The target is TsaB, the type 1 dimerization subunit of the tRNA (adenosine(37)-N6)-threonylcarbamoyltransferase complex.

Target sequence: MIVLLDTSTPVCRLFFNEDDWQYANEWEAHRELAKGLLAYLQSQLTAQGKTLKDITGLVAYRGPGSFTGLRIGISVLNSLAYAAQVPIVGETGDDWRAKGIARLARGENDEIVLPEYGGEANITTPRK

Starting nanobody binder, numbered sequentially along the chain: QVQLVETGGGLVQAGGSLRLSCAASGNTSRIFLMGWYRQAPGKQRELVAAISSSGSTNYADSVQGRFTISRDNAKNAVYLQMNSLTPEDTAVYFCNARLVLRGPTEPPKDYWGQGTQVTVSS

Predicted structure:
Amino acid sequence: MIVLLDTSTPVCRLFFNEDDWQYANEWEAHRELAKGLLAYLQSQLTAQGKTLKDITGLVAYRGPGSFTGLRIGISVLNSLAYAAQVPIVGETGDDWRAKGIARLARGENDEIVLPEYGGEANITTPRK
Amino acid sequence: QVQLVETGGGLVQAGGSLRLSCAASGNTSRIFLMGWYRQAPGKQRELVAAISSSGSTNYADSVQGRFTISRDNAKNAVYLQMNSLTPEDTAVYFCNARLVLRGPTEPPKDYWGQGTQVTVSS
């Protein structure tokens, strides 16, 4: 199964497989993200009768968003990809899940995902 | 803690349209996802469409382009506009609401409506 994770806000968003919104979950993580994220992943897999060993690919939302939240979520997924020897891809935009799944289906692997820093950068707001 | 009430089901001829409504009441502040499932006789319940509190949507392939889900956050209501109906759309349609989790190991919590019958005649 594919695991898709967005930790860019205080609410952690977790999805499984392409269009399986039946199992989509959000968790009000806030400051508990670092301490709770692995338990959260394991608990949600267990709710489907699965374990970490059933993961075949990972998609990480890269941002924009919380620097700390993104770093925690992406680091956990990078470590999991390495330990489980599964591909990982990072994506952005509202379609990040669909893009990530398509890249995994094409056999792509970023190996290590990095956050997209900058948040809501206004790249074109010079003052006169 | 959450009650869901569906309305708008009924009998319609093939090619016709219906609009389903679902209103949520009770402790609605934790609802992050609302949607519609359907169950035809002899089949498993399947997702039709879902919408998040942020407005992101997801549709089953069989209804893409024909059905539109929308949400009124002020009323805690979700709507399903069903166009170009065919007899294969005949089913009991259930409203669903899913709560955001407060802890990392809290079990998922879903609420269901009683269902509304949609019958599409040929």

All structures and binding effects here are computed predictions, not laboratory measurements.

True or false: swapping R98G and V100R into the binder's CDR3 would cost it binding? True, and the predicted loss is large. Binder Arg98 hydrogen-bonds to the backbone of target Trp21, Gln22 and Ala24, while Val100 rests against the target's Glu26–Glu28 strand. Glycine cannot replace those bonds and arginine may crowd the strand, but the mutant has no reliable pose to show which matters.

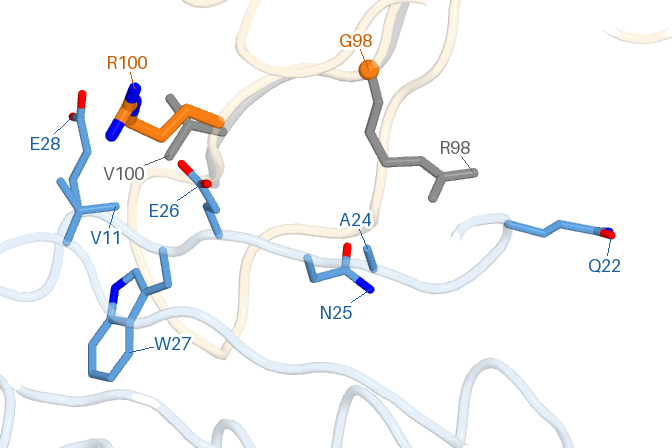
R98G and V100R overlaid on the earlier pose, with old side chains gray, new ones orange and target residues, including Gln22 and Ala24–Glu28, blue. Throughout, dashed lines are the polar contacts of just the one model drawn; some don't hold up in repeat predictions, and the text doesn't count them.

Imagine the starting binder with only P104W. How would its affinity compare? It is predicted to be much lower. Pro104 in CDR3 nestles between target Trp27 and the helix bearing Gly36 and Tyr40. The mutant cannot be placed with confidence, and tryptophan is probably too bulky for that space.

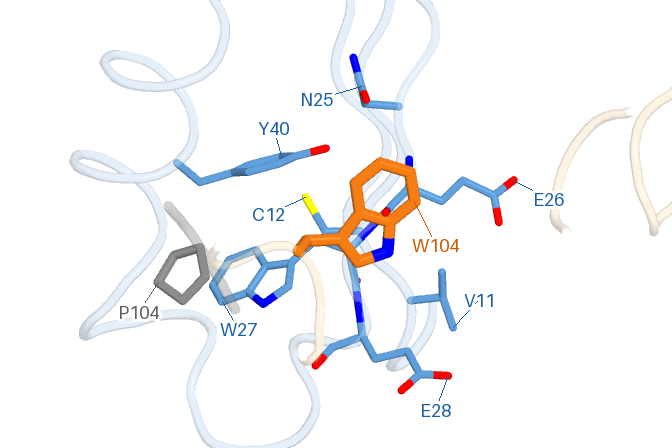
P104W overlaid on the earlier pose, near target Trp27 and Tyr40.

Is G103M, in CDR3, enhancing, neutral or detrimental? Enhancing, by prediction, and it is carried forward. Like glycine, methionine only grazes target Trp27. Its binder neighbors Arg102, Thr105 and Glu106, however, gain backbone hydrogen bonds with target Trp27, Ser43 and Gln44, respectively, though Thr105 loses its packing against Ser43. Replacing a flexible glycine may help settle the loop.

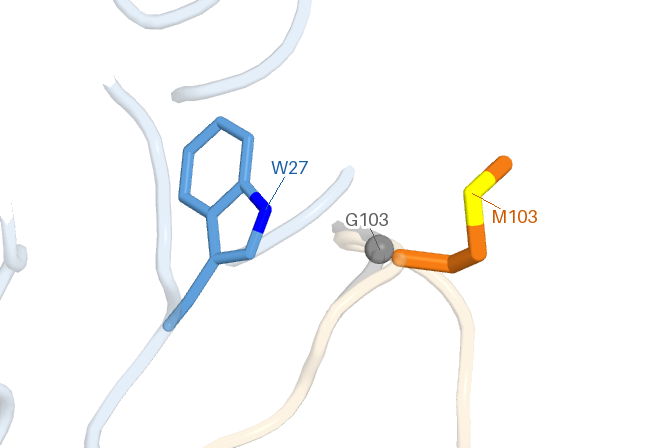
G103M beside target Trp27.

Does a mutant with L101F and R102A bind less well than the best design so far? Yes, far less well in the model. Leu101 in CDR3 pairs backbone to backbone with target Glu26 and Glu28 and leans on Asn25 and Trp27, while binder Arg102 makes a backbone hydrogen bond with Trp27. No convincing pose remains, and either swap could be disturbing this strand pairing.

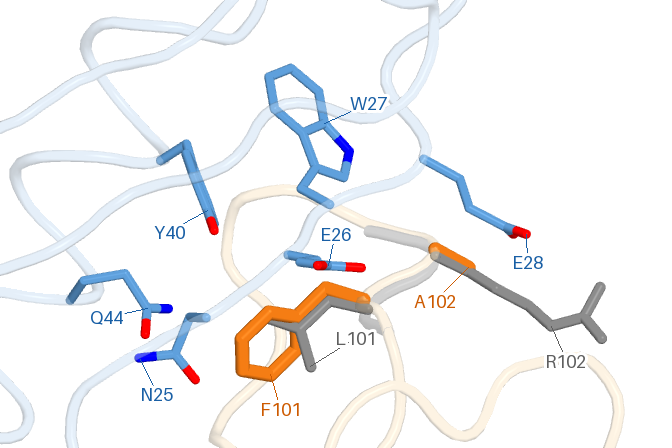
L101F and R102A with target Asn25–Glu28, Tyr40 and Gln44.

What verdict describes the predicted effect of R30Y with N58Y? Decline, and a steep one. Arg30 in CDR1 only brushes target Glu28, while Asn58 in CDR2 lies against target Trp21. A tyrosine might crowd Trp21, but with no dependable pose, neither swap can be singled out.

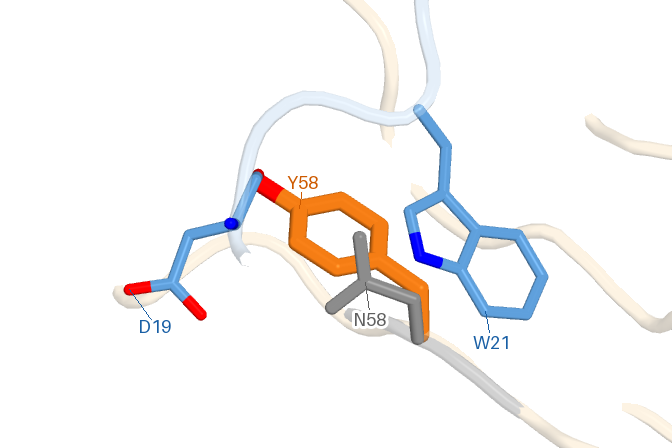
N58Y overlaid on the earlier pose, near target Asp19 and Trp21.

True or false: F32Y with M103L would weaken binding? True, predicted binding falls sharply. Tyr32 in CDR1 keeps phenylalanine's packing against target Asn25 and Glu26 and adds a hydrogen bond to the Ala24 backbone. Binder Leu103 skims target Trp27 as methionine does, and binder Arg102 gains a salt bridge with target Glu28. These contacts do not explain the loss.

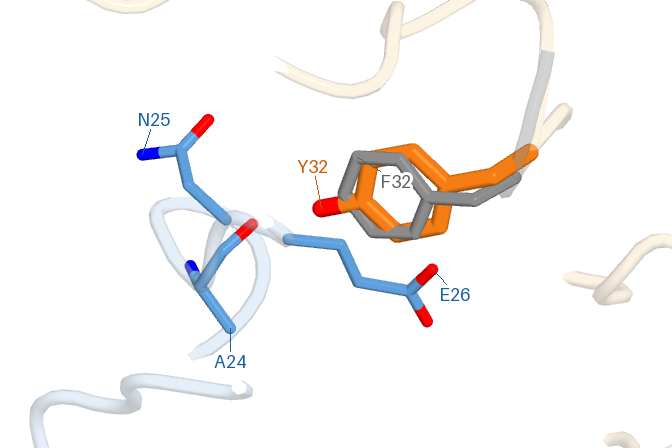
F32Y with target Ala24, Asn25 and Glu26.

Suppose the best design so far takes on S52I and S54D in CDR2. How would its affinity compare? It is predicted to be higher, and both swaps stay. Ser52 hardly reaches target Trp21, whereas isoleucine lays a hydrophobic side chain against both Phe15 and Trp21. Ser54 has no lasting contact, whereas aspartate forms a salt bridge with target Arg13.

Elsewhere, binder Phe32 and Thr105 gain packing against target Ala24 and Ser43, respectively, and binder Pro104 trades its Gly36 contact for a backbone hydrogen bond with target Gln44. Both swaps suit their surroundings, but this mutant cannot divide the credit.

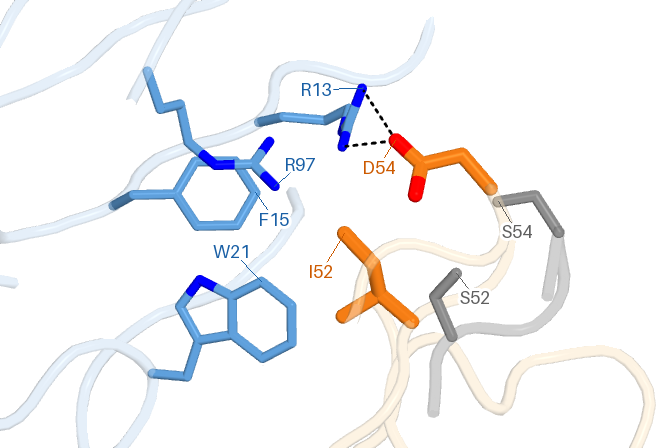
S52I and S54D with target Arg13, Phe15, Trp21 and Arg97.

Would you class I51M with R98Y as enhancing, neutral or detrimental? Strongly detrimental to modelled binding. Ile51 in CDR2 has little contact with target Trp21, whereas binder Arg98 bonds to the backbone of the target's Trp21–Ala24 loop. Tyrosine lacks arginine's spread of hydrogen-bond donors. Both mutants that remove Arg98 lack a reliable pose, which suggests that it matters, although neither changes it alone.

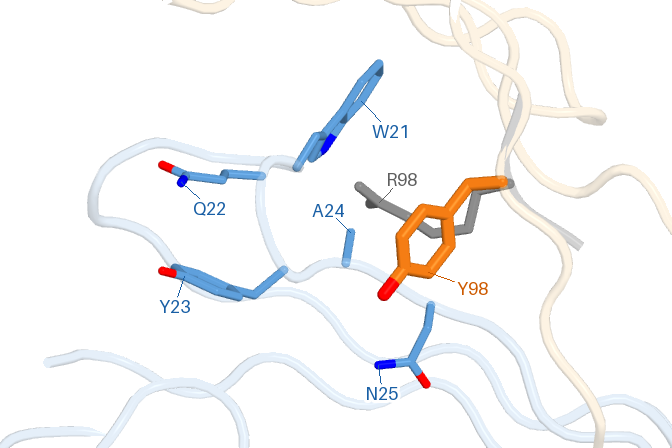
R98Y overlaid on the earlier pose, beside target Trp21–Asn25.

Does the F32K mutant bind less well than the best design so far? Yes, it is expected to bind far less well. The ring of binder Phe32 covers target Ala24, Asn25 and Glu26. Lysine might seem a good partner for that glutamate, but no trustworthy pose emerges. A flexible, charged chain probably cannot replace the flat packing surface.

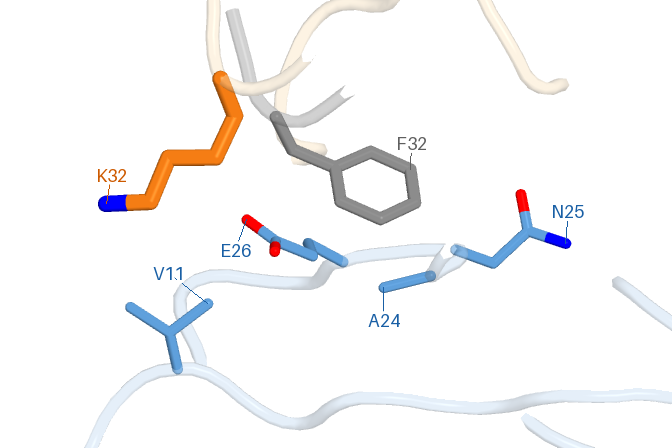
F32K with target Val11 and Ala24–Glu26.

What is the predicted consequence of L101P with P108V, both in CDR3? Decline, by a wide margin. Proline lacks an amide hydrogen and restricts the backbone, so it likely breaks Leu101's pairing with target Glu26 and Glu28. Binder Pro108 only brushes target Gln44, but the mutant's placement is uncertain and that swap may contribute too.

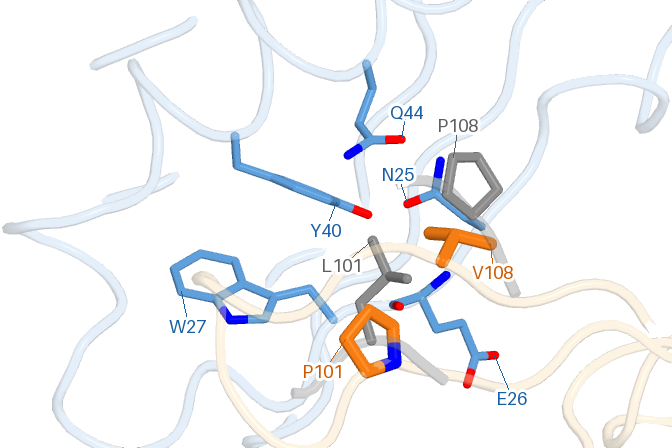
L101P and P108V overlaid on the earlier pose, near target Asn25–Trp27, Tyr40 and Gln44.

True or false: I52V would cost the binder some of its binding? True, and the computed loss is large. Valine, one carbon smaller, still meets target Trp21 but no longer packs against Phe15. This lone swap suggests that spanning both aromatic rings is an important part of isoleucine's role.

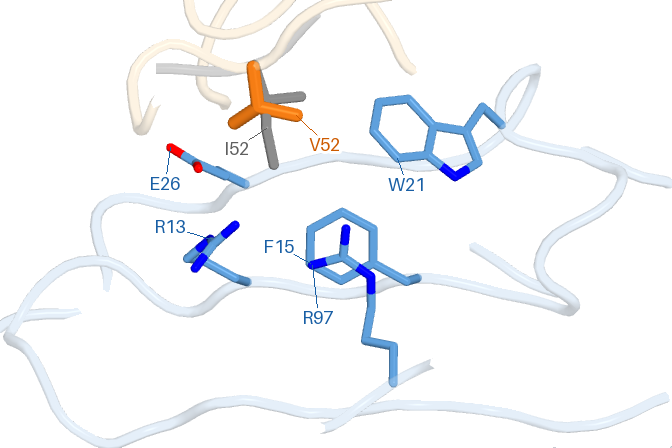
I52V with target Arg13, Phe15 and Trp21.

Picture the best design so far with N58D and M103G. Where would its affinity stand? Lower, according to the prediction. Binder Asn58 hydrogen-bonds to the backbone of target Asp20 and rests on Trp21. Aspartate packs against Asp19 and Trp21 and bonds to the Trp21 backbone, but its negative charge sits close to that of target Asp19.

Binder residue 103 still only grazes target Trp27, yet binder Pro104 and Thr105 lose their backbone hydrogen bonds with the target helix. Pro104 regains contact with target Gly36, and binder Leu33 comes off Trp21. Charge repulsion and a looser CDR3 are both plausible causes.

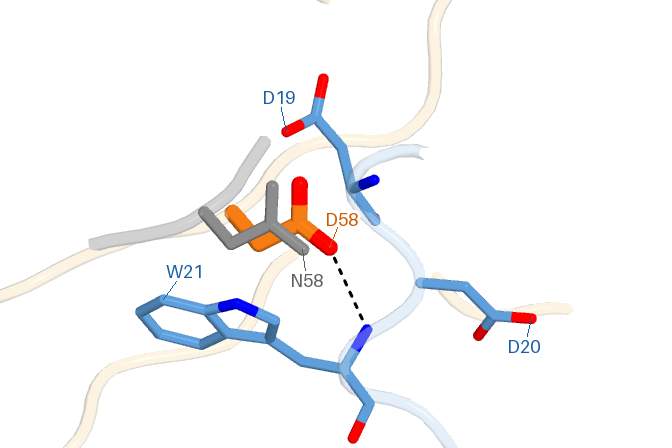
N58D with target Asp19, Asp20 and Trp21.

Is N58S with P104W enhancing, neutral or detrimental? Severely detrimental to predicted affinity. Serine may be too short to keep Asn58's contacts with target Asp20 and Trp21. Tryptophan replaces a proline that fits against target Trp27 and Tyr40 and makes a backbone hydrogen bond with Gln44. No credible pose is found, as with P104W alone, so that swap may be enough to explain the result.

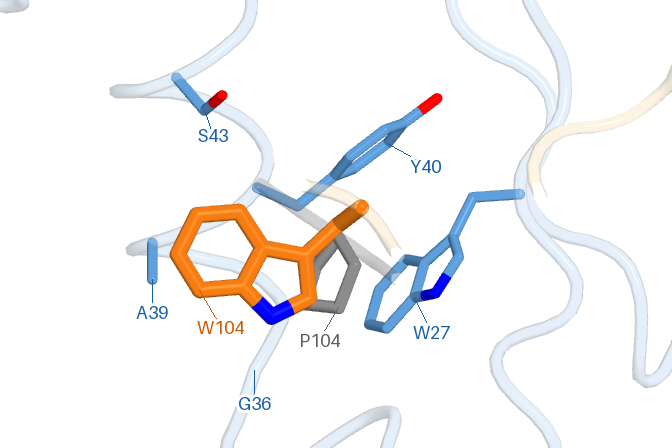
P104W with target Trp27, Gly36, Ala39, Tyr40 and Ser43.

Does a mutant with R30H and P107L bind less well than the best design so far? No, it is predicted to bind better, and both swaps are kept. Binder Arg30, which by now forms a salt bridge with target Glu28, gives way to a histidine that hydrogen-bonds to it. In CDR3, Pro107 has no steady contact, while leucine reaches the small hydrophobic side chain of Ala47 on the target helix.

Binder Phe32 and Pro104 also gain packing against target Phe15 and Gly36, respectively, and binder Ser53 hydrogen-bonds to target Glu26, while binder Thr105 leaves target Ala39. The benefit could come from either swap or both.

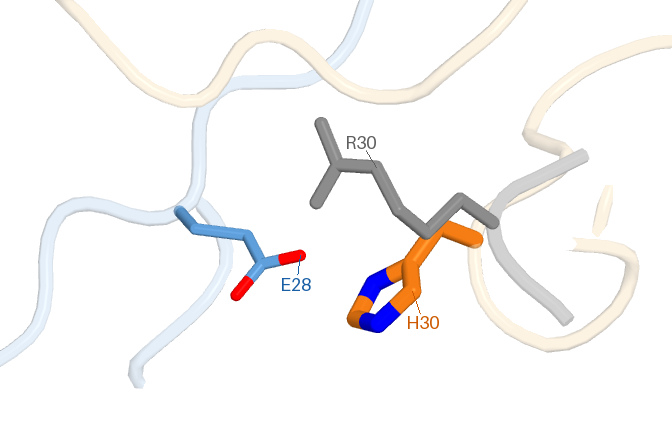
R30H beside target Glu28.

Which verdict sums up the predicted effect of D54S? Decline. Binder Asp54's salt bridge with target Arg13 gives way to a glancing touch from serine, and binder Ser56 loses its packing against target Trp21. Because Ile52 stays in place, this reversal suggests that the aspartate makes a contribution of its own.

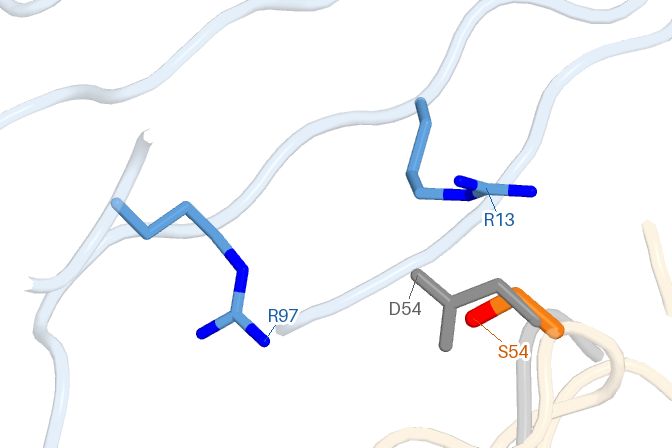
D54S with target Arg13 and Arg97.

The best design overall carries R30H, S52I, S54D, G103M and P107L. Its interface is modelled with confidence, and it is predicted to bind far better than the starting nanobody.

Final sequence: QVQLVETGGGLVQAGGSLRLSCAASGNTSHIFLMGWYRQAPGKQRELVAAIISDGSTNYADSVQGRFTISRDNAKNAVYLQMNSLTPEDTAVYFCNARLVLRMPTELPKDYWGQGTQVTVSS

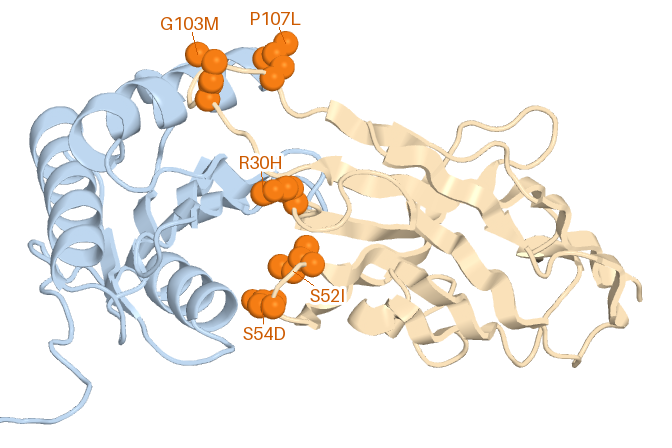
The whole final complex, with the target pale blue, the binder pale orange and side chains that differ from the start as orange spheres.

The predictions favor a binder whose CDR3 pairs with the target's Glu26–Glu28 strand through Leu101, with Val100 packed alongside and Arg98 donating hydrogen bonds to the Trp21–Ala24 loop. Toward the target helix, they favor a compact proline at binder position 104, methionine over glycine at 103, and possibly leucine at 107. In CDR2, they favor a hydrophobic residue at 52 that spans target Phe15 and Trp21, and a negative charge at 54 facing target Arg13. In CDR1, they favor phenylalanine at 32 and perhaps histidine at 30 as a partner for target Glu28.

Single swaps argue against tryptophan at binder position 104, lysine at 32, valine at 52 and removing the charge at 54. Paired swaps warn, less conclusively, against losing Arg98, placing proline or a bulky ring at 101, and bringing a negative charge close to target Asp19.